Antibody Fv designs against CdiI

The target is CdiI from Gammaproteobacteria: MRYPCPCCGYLTFDEEPCGTYEICPVCYWEDDIAQNKDPDYDGGANGISLNNAKENFFKYGAIKREFLKNVRKPLDDESL

The starting Fv, with each chain numbered sequentially: VH: QVQLQESGPGLVKPSQTLSLTCSFSGFSFSSGGVVVGWIRQPSGKGLEWLAYILYTGATYYNPSLKSRLTISKDTSKNQVSLKITSVTAADTAVYFCARFLPFYIKYWGQGTLVTVSS VL: DIQMTQSTSSLSASVGDRVTITCRASQRVDDALAWYQQKPGKAVKLLIYYADDLASGVPSRFSGSGSGTDYTLTISSLQQEDFATYFCQQSEDTAWTFGQGTKLEIK

Modelled complex:
Amino acid sequence: MRYPCPCCGYLTFDEEPCGTYEICPVCYWEDDIAQNKDPDYDGGANGISLNNAKENFFKYGAIKREFLKNVRKPLDDESL
Amino acid sequence: QVQLQESGPGLVKPSQTLSLTCSFSGFSFSSGGVVVGWIRQPSGKGLEWLAYILYTGATYYNPSLKSRLTISKDTSKNQVSLKITSVTAADTAVYFCARFLPFYIKYWGQGTLVTVSS
Amino acid sequence: DIQMTQSTSSLSASVGDRVTITCRASQRVDDALAWYQQKPGKAVKLLIYYADDLASGVPSRFSGSGSGTDYTLTISSLQQEDFATYFCQQSEDTAWTFGQGTKLEIK
Repeated sequence: MRYPCPCCGYLTFDEEPCGTYEICPVCYWEDDIAQNKDPDYDGGANGISLNNAKENFFKYGAIKREFLKNVRKPLDDESL
Repeated sequence: QVQLQESGPGLVKPSQTLSLTCSFSGFSFSSGGVVVGWIRQPSGKGLEWLAYILYTGATYYNPSLKSRLTISKDTSKNQVSLKITSVTAADTAVYFCARFLPFYIKYWGQGTLVTVSS
Repeated sequence: DIQMTQSTSSLSASVGDRVTITCRASQRVDDALAWYQQKPGKAVKLLIYYADDLASGVPSRFSGSGSGTDYTLTISSLQQEDFATYFCQQSEDTAWTFGQGTKLEIK
């Protein structure tokens, strides 16, 4: 069973994202429990808040522009 | 299965406010990455993007219409609403709601016709 | 705003024909380009995204190509169900815009 990424919503996580530090291959969000609990917290593993990462992903396809070369398009079975 | 359904008044008089509601199922704002928005099409004409709203509450509007548009969401009801103030005959169109993805629109509603007429 | 131009508003063709529909952007759109199919009484359907990626469930006779400002949608062997209106769309900036549409009619 796959779980949705807190940032992009694609089913890319093998475990429920509750602080696993797994990195989403579609948007590059790292599962940081502090940032999941506080979506405006811009510290933590990602260095950008969850809310800002969501907006960036919609705008250009990754949590930050520097990670565009690190991500891939979602697979058909990763869409809700 | 993803579905979106528009609801609107059918007929609106000039100068009044047009209100539209999109009800959707098969996804929720509680999921990350959800964006819902509106596109319209006057009869025999092209498609015009109006607005979209992100899960975060951030809103984006077509710059040529921004002063007249308000998009909002009701997360508990899985609904997104659009208001257009001071309508004229130029606002007569079929209005679609849709789920927006980065760079493209995958899921569209069937559309609802709104006519602006005295 | 980025203007999208589909110079052909209507195109007549027969089943089995190869059909090409063009779309020109007023400035570069760097693969932020999609194609849609619209039929009366049906929901609008995504065909192509990222300029040349085929959407799930879309027949392989559809393909997209192009770069920079010039983009094409090609139907390699036209089928009866393909008679529809086709729109291109850019998402390079936050103000998304569509081409005017090309209506594909039976000859």

All structures and effects on binding here are computed rather than measured, and may be mistaken.

The first design makes heavy p.Tyr60Arg in CDR-H2, where the tyrosine only grazes target Glu55 and Lys59. It is predicted to bind worse than the starting Fv, which remains the current lead. The arginine lies close to target Lys59, and repulsion between the two positive charges is the likely cost.

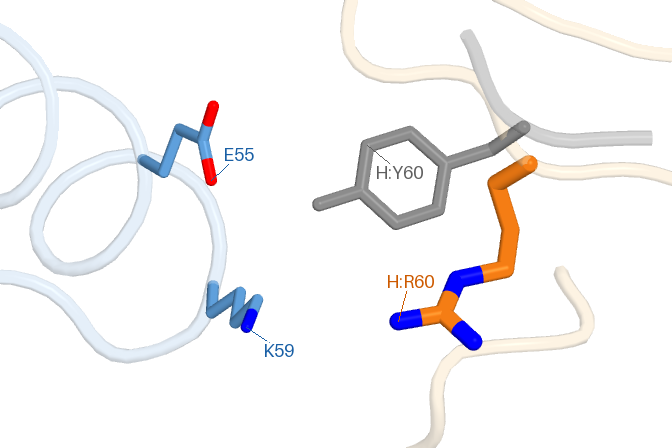
Heavy p.Tyr60Arg beside target Glu55 and Lys59, with the old side chain gray, the new one orange and target residues blue. These views use one predicted model apiece and draw its polar contacts as dashes; the text counts only contacts that most of the models share.

Heavy p.Gly32Ser changes a CDR-H1 glycine whose backbone hydrogen-bonds to that of target Gly9. Predicted binding is about the same, and the mutation is dropped. The serine bonds to the backbone of target Pro6 instead, and heavy Tyr55 gains a bond to the backbone of target Cys7. The new bonds may simply offset the old one.

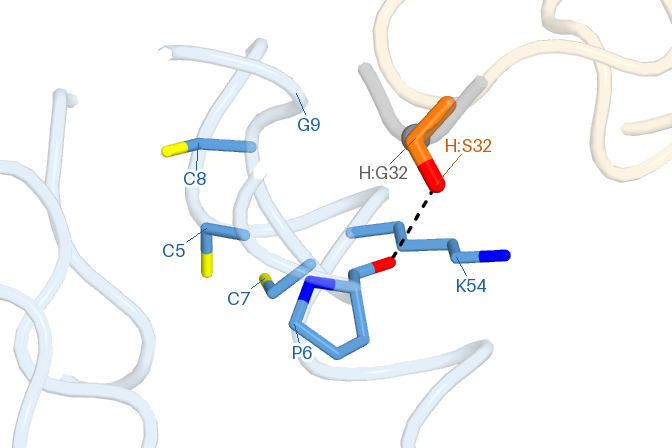
Heavy p.Gly32Ser with target Cys5 through Gly9 and Lys54.

Next door, heavy p.Ser31Phe replaces a serine that just reaches target Leu80. This design is predicted to bind much like the current lead, so serine stays. The ring does rest against Leu80, but that is the target's terminal residue, perhaps too exposed to reward covering it.

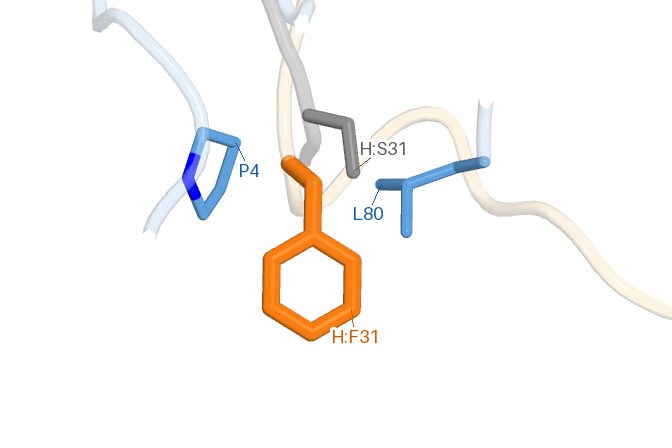
Heavy p.Ser31Phe with target Pro4 and Leu80.

In CDR-L2, light p.Tyr50Gln exchanges a tyrosine that lies against target Lys73. The prediction hardly moves, and tyrosine is retained. Glutamine lies against the same lysine, which suggests that this contact does not need an aromatic ring.

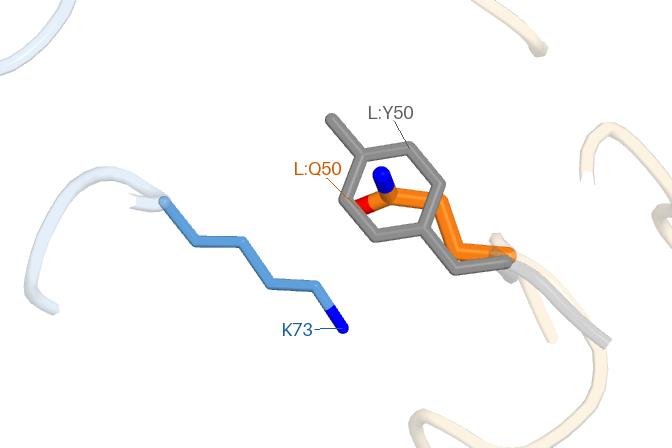
Light p.Tyr50Gln with target Lys73.

Heavy p.Val35Ile adds a carbon to a CDR-H1 valine that presses on Phe58, in a target helix. The design is predicted to bind worse and is set aside. Its placement on the target is too uncertain for contacts to be read. Crowding around Phe58 is possible, but only a guess.

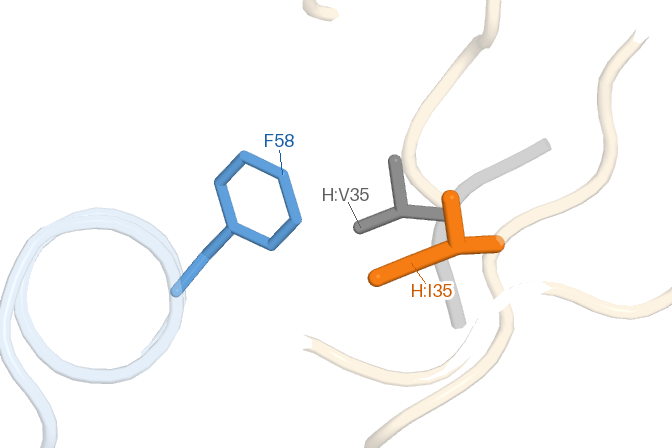
Heavy p.Val35Ile with target Phe58.

At the base of CDR-H3, heavy p.Arg99Lys alters an arginine in marginal contact with target Leu80. Predicted binding is essentially unchanged, and the current lead stands. Lysine makes no consistent contact with the target, and there was probably little to lose.

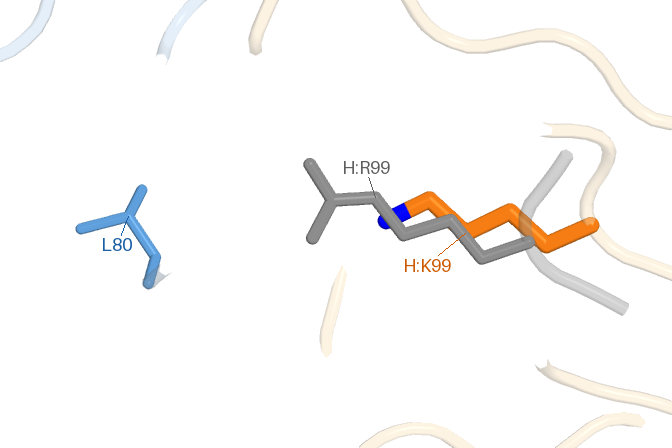
Heavy p.Arg99Lys with target Leu80.

Light p.Asp53Arg reverses the charge of a CDR-L2 aspartate that forms a salt bridge with target Lys73. This design is predicted to bind better and becomes the current lead. The arginine hydrogen-bonds to the backbone of target Pro74, and light Tyr50 now meets that proline too, while heavy Tyr55 and Thr56 lose their packing against target Lys54. An exposed salt bridge is often worth little, so a long side chain that reaches a backbone carbonyl may more than repay its loss.

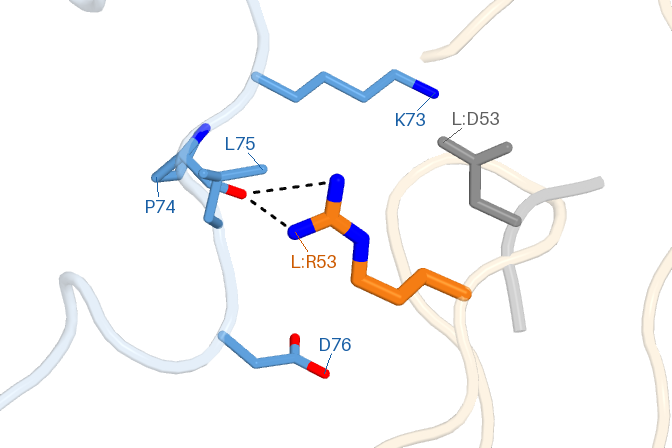
Light p.Asp53Arg with target Lys73, Pro74, Leu75 and Asp76.

Heavy p.Leu54Tyr puts an aromatic ring in place of the CDR-H2 leucine that sits against target Glu55 and Phe58. Binding is predicted to be far worse than for the current lead, and leucine is kept. The tyrosine touches the same two residues, heavy Tyr55 gains packing and a backbone hydrogen bond at target Asn51, and heavy Tyr60 bonds to target Lys59. These contacts do not explain the loss, though the ring may fit poorly in a space suited to leucine.

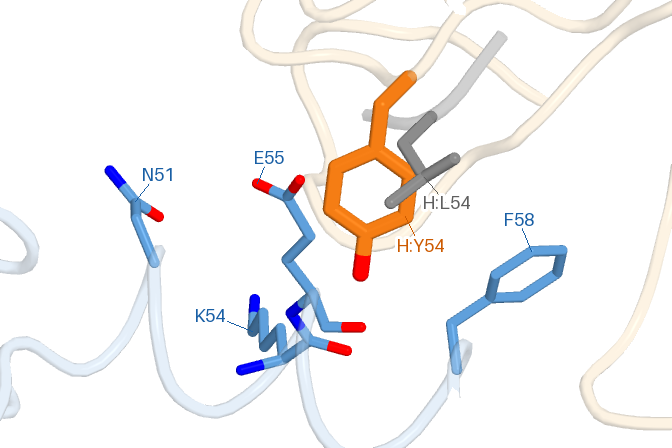
Heavy p.Leu54Tyr with target Asn51, Lys54, Glu55 and Phe58.

One position along, heavy p.Tyr55Asp replaces a tyrosine that now only brushes target Asn51 and Lys54. The result is predicted to bind far better and takes over as the current lead, with light Arg53 carried along. The aspartate nestles against target Lys54 and forms a salt bridge with it. Heavy Thr56 regains that lysine, heavy Ala58 meets target Glu55, and heavy Tyr60 hydrogen-bonds to target Lys59. A complementary charge in place of a loosely engaged ring seems to settle the whole loop onto the helix.

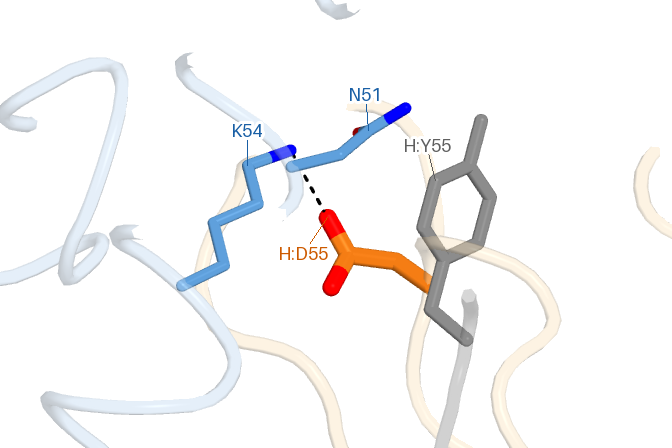
Heavy p.Tyr55Asp with target Asn51 and Lys54.

Heavy p.Leu101Pro changes a CDR-H3 leucine with only glancing contacts to target Tyr10 and Phe58. It is predicted to bind far worse and is discarded. Proline touches those residues just as lightly, but heavy Phe100 comes off target Phe58, and heavy Tyr60 loses its hydrogen bonds to target Glu55 and Lys59. New contacts from heavy Thr56 to target Glu55 and from heavy Phe103 to target Lys73 apparently do not compensate. Proline's restricted backbone probably reshapes the loop and disturbs its neighbours.

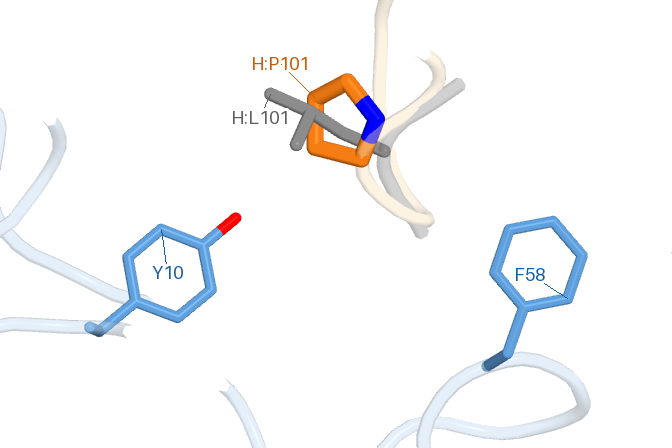
Heavy p.Leu101Pro with target Tyr10 and Phe58.

Heavy p.Gly32Ala returns to the CDR-H1 glycine, which in the current lead skims target Pro6 through Gly9 and Lys54. Better binding is predicted, so alanine joins the two earlier mutations in the current lead. Its methyl group rests on target Pro6. A small nonpolar group plausibly suits the proline ring more than serine's hydroxyl does, although serine was tried in a different background.

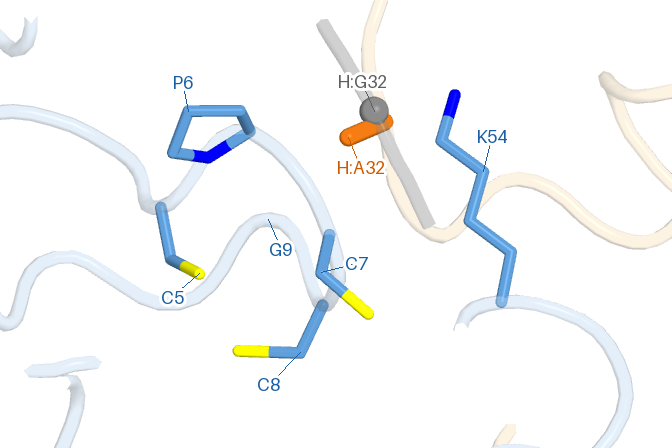
Heavy p.Gly32Ala with target Cys5 through Gly9 and Lys54.

Heavy p.Leu54Arg brings a charge to the position where leucine contacts target Glu55 and Phe58. The design is predicted to bind far worse and is not kept. Arginine leaves both residues and lies against target Lys54. Heavy Thr56 and Ala58 lose their packing on target Lys54 and Glu55, and heavy Tyr60 loses its bond to target Lys59, although heavy Lys106 gains one to target Ser79. Taken with the tyrosine result, this suggests that the site needs a compact nonpolar side chain.

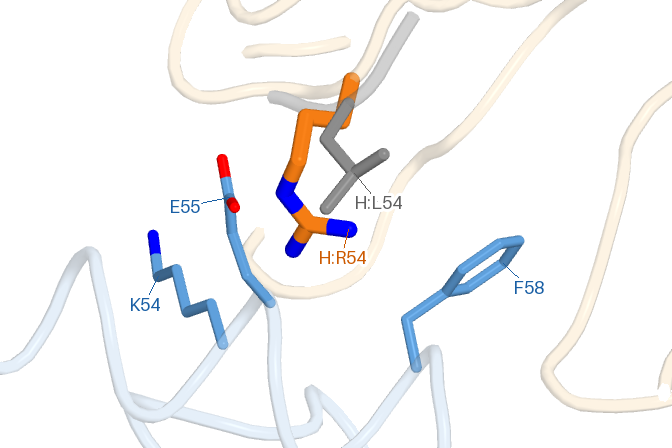
Heavy p.Leu54Arg with target Lys54, Glu55 and Phe58.

Heavy p.Arg99Tyr revisits the CDR-H3 arginine at the fringe of target Leu80. It is predicted to bind about equally well, and arginine remains. Like lysine, tyrosine finds no lasting partner on the target, so this side chain appears to contribute little to the interface.

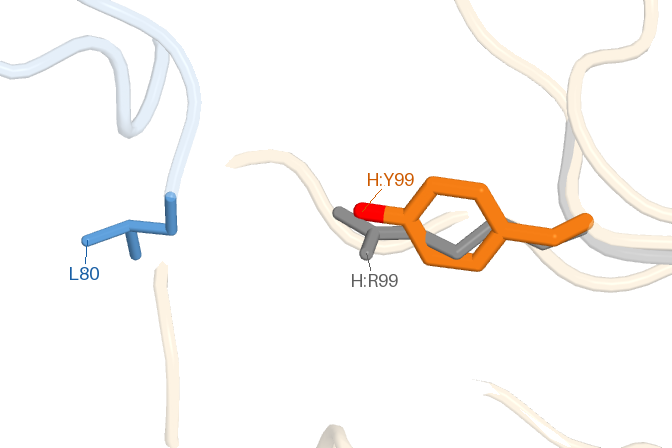
Heavy p.Arg99Tyr with target Leu80.

With heavy p.Leu101Ile, an isomer replaces the leucine that lightly touches target Tyr10 and Phe58. There is no appreciable change in predicted binding, and the current lead holds. Isoleucine keeps both faint contacts and adds another with target Leu80. This tolerance fits the idea that proline's effect comes through the backbone.

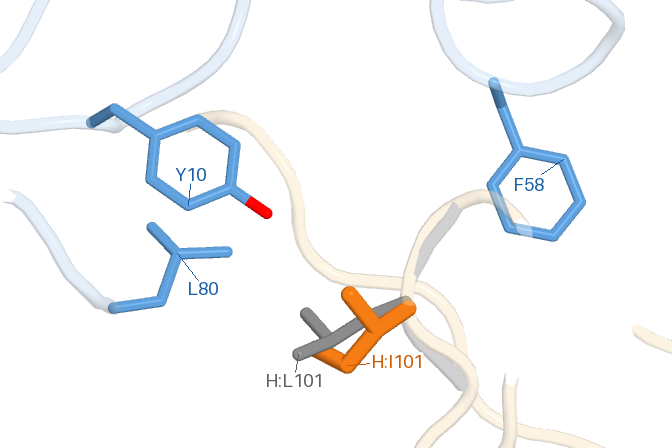
Heavy p.Leu101Ile with target Tyr10, Phe58 and Leu80.

Heavy p.Asp55Glu lengthens the CDR-H2 side chain that is salt-bridged to target Lys54. Predicted binding stays level, so aspartate is retained. Glutamate preserves the bridge and lies along the lysine, while heavy Tyr60 loses its hydrogen bond to target Lys59. The negative charge seems to matter more than the exact reach.

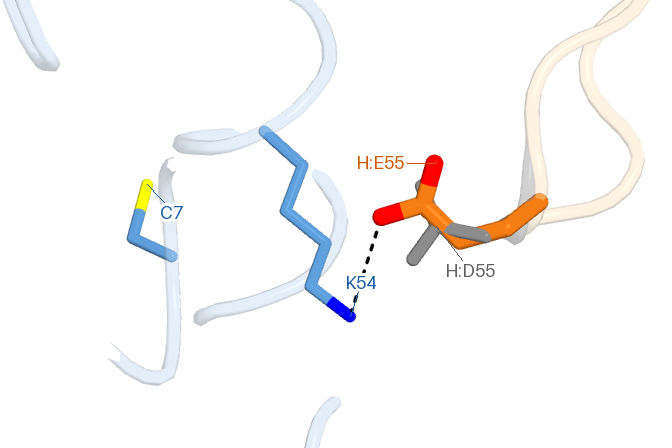
Heavy p.Asp55Glu with target Cys7 and Lys54.

The best design overall combines light p.Asp53Arg, heavy p.Tyr55Asp and heavy p.Gly32Ala: VH: QVQLQESGPGLVKPSQTLSLTCSFSGFSFSSAGVVVGWIRQPSGKGLEWLAYILDTGATYYNPSLKSRLTISKDTSKNQVSLKITSVTAADTAVYFCARFLPFYIKYWGQGTLVTVSS VL: DIQMTQSTSSLSASVGDRVTITCRASQRVDDALAWYQQKPGKAVKLLIYYADRLASGVPSRFSGSGSGTDYTLTISSLQQEDFATYFCQQSEDTAWTFGQGTKLEIK

It is predicted to bind far better than the starting Fv, and its interface is modelled with confidence.

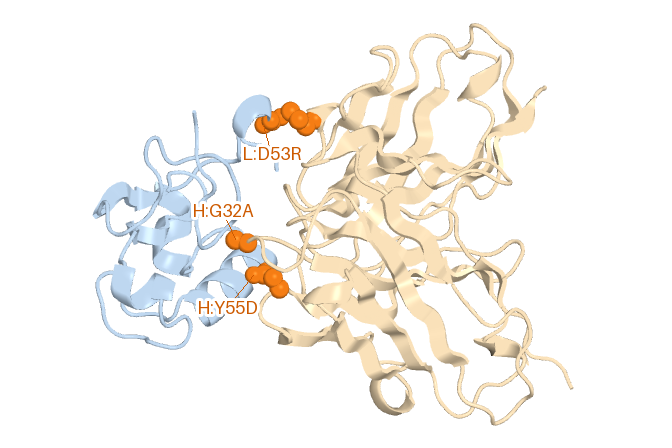
The whole final complex, with the target pale blue, the binder pale orange and the side chains that differ from the start as orange spheres.

The predictions favor a binder that surrounds target Phe58 with nonpolar and aromatic side chains, here heavy Val35, Tyr52, Leu54, Phe100 and Pro102 and light Trp96. Along the same helix, they favor an acidic residue at heavy 55 to pair with target Lys54, and tyrosine at heavy 60 to hydrogen-bond with target Glu55 and Lys59. At the edges, they prefer alanine at heavy 32 against target Pro6, and arginine over aspartate at light 53. Target Lys73 still has an acidic partner in the final model, light Asp31.

The substitutions tried at heavy 31, heavy 99 and light 50 make little difference to predicted binding. What the predictions advise against is enlarging heavy Val35, putting a bulky ring or an arginine at heavy 54, placing a positive charge at heavy 60 beside target Lys59, and introducing proline at heavy 101.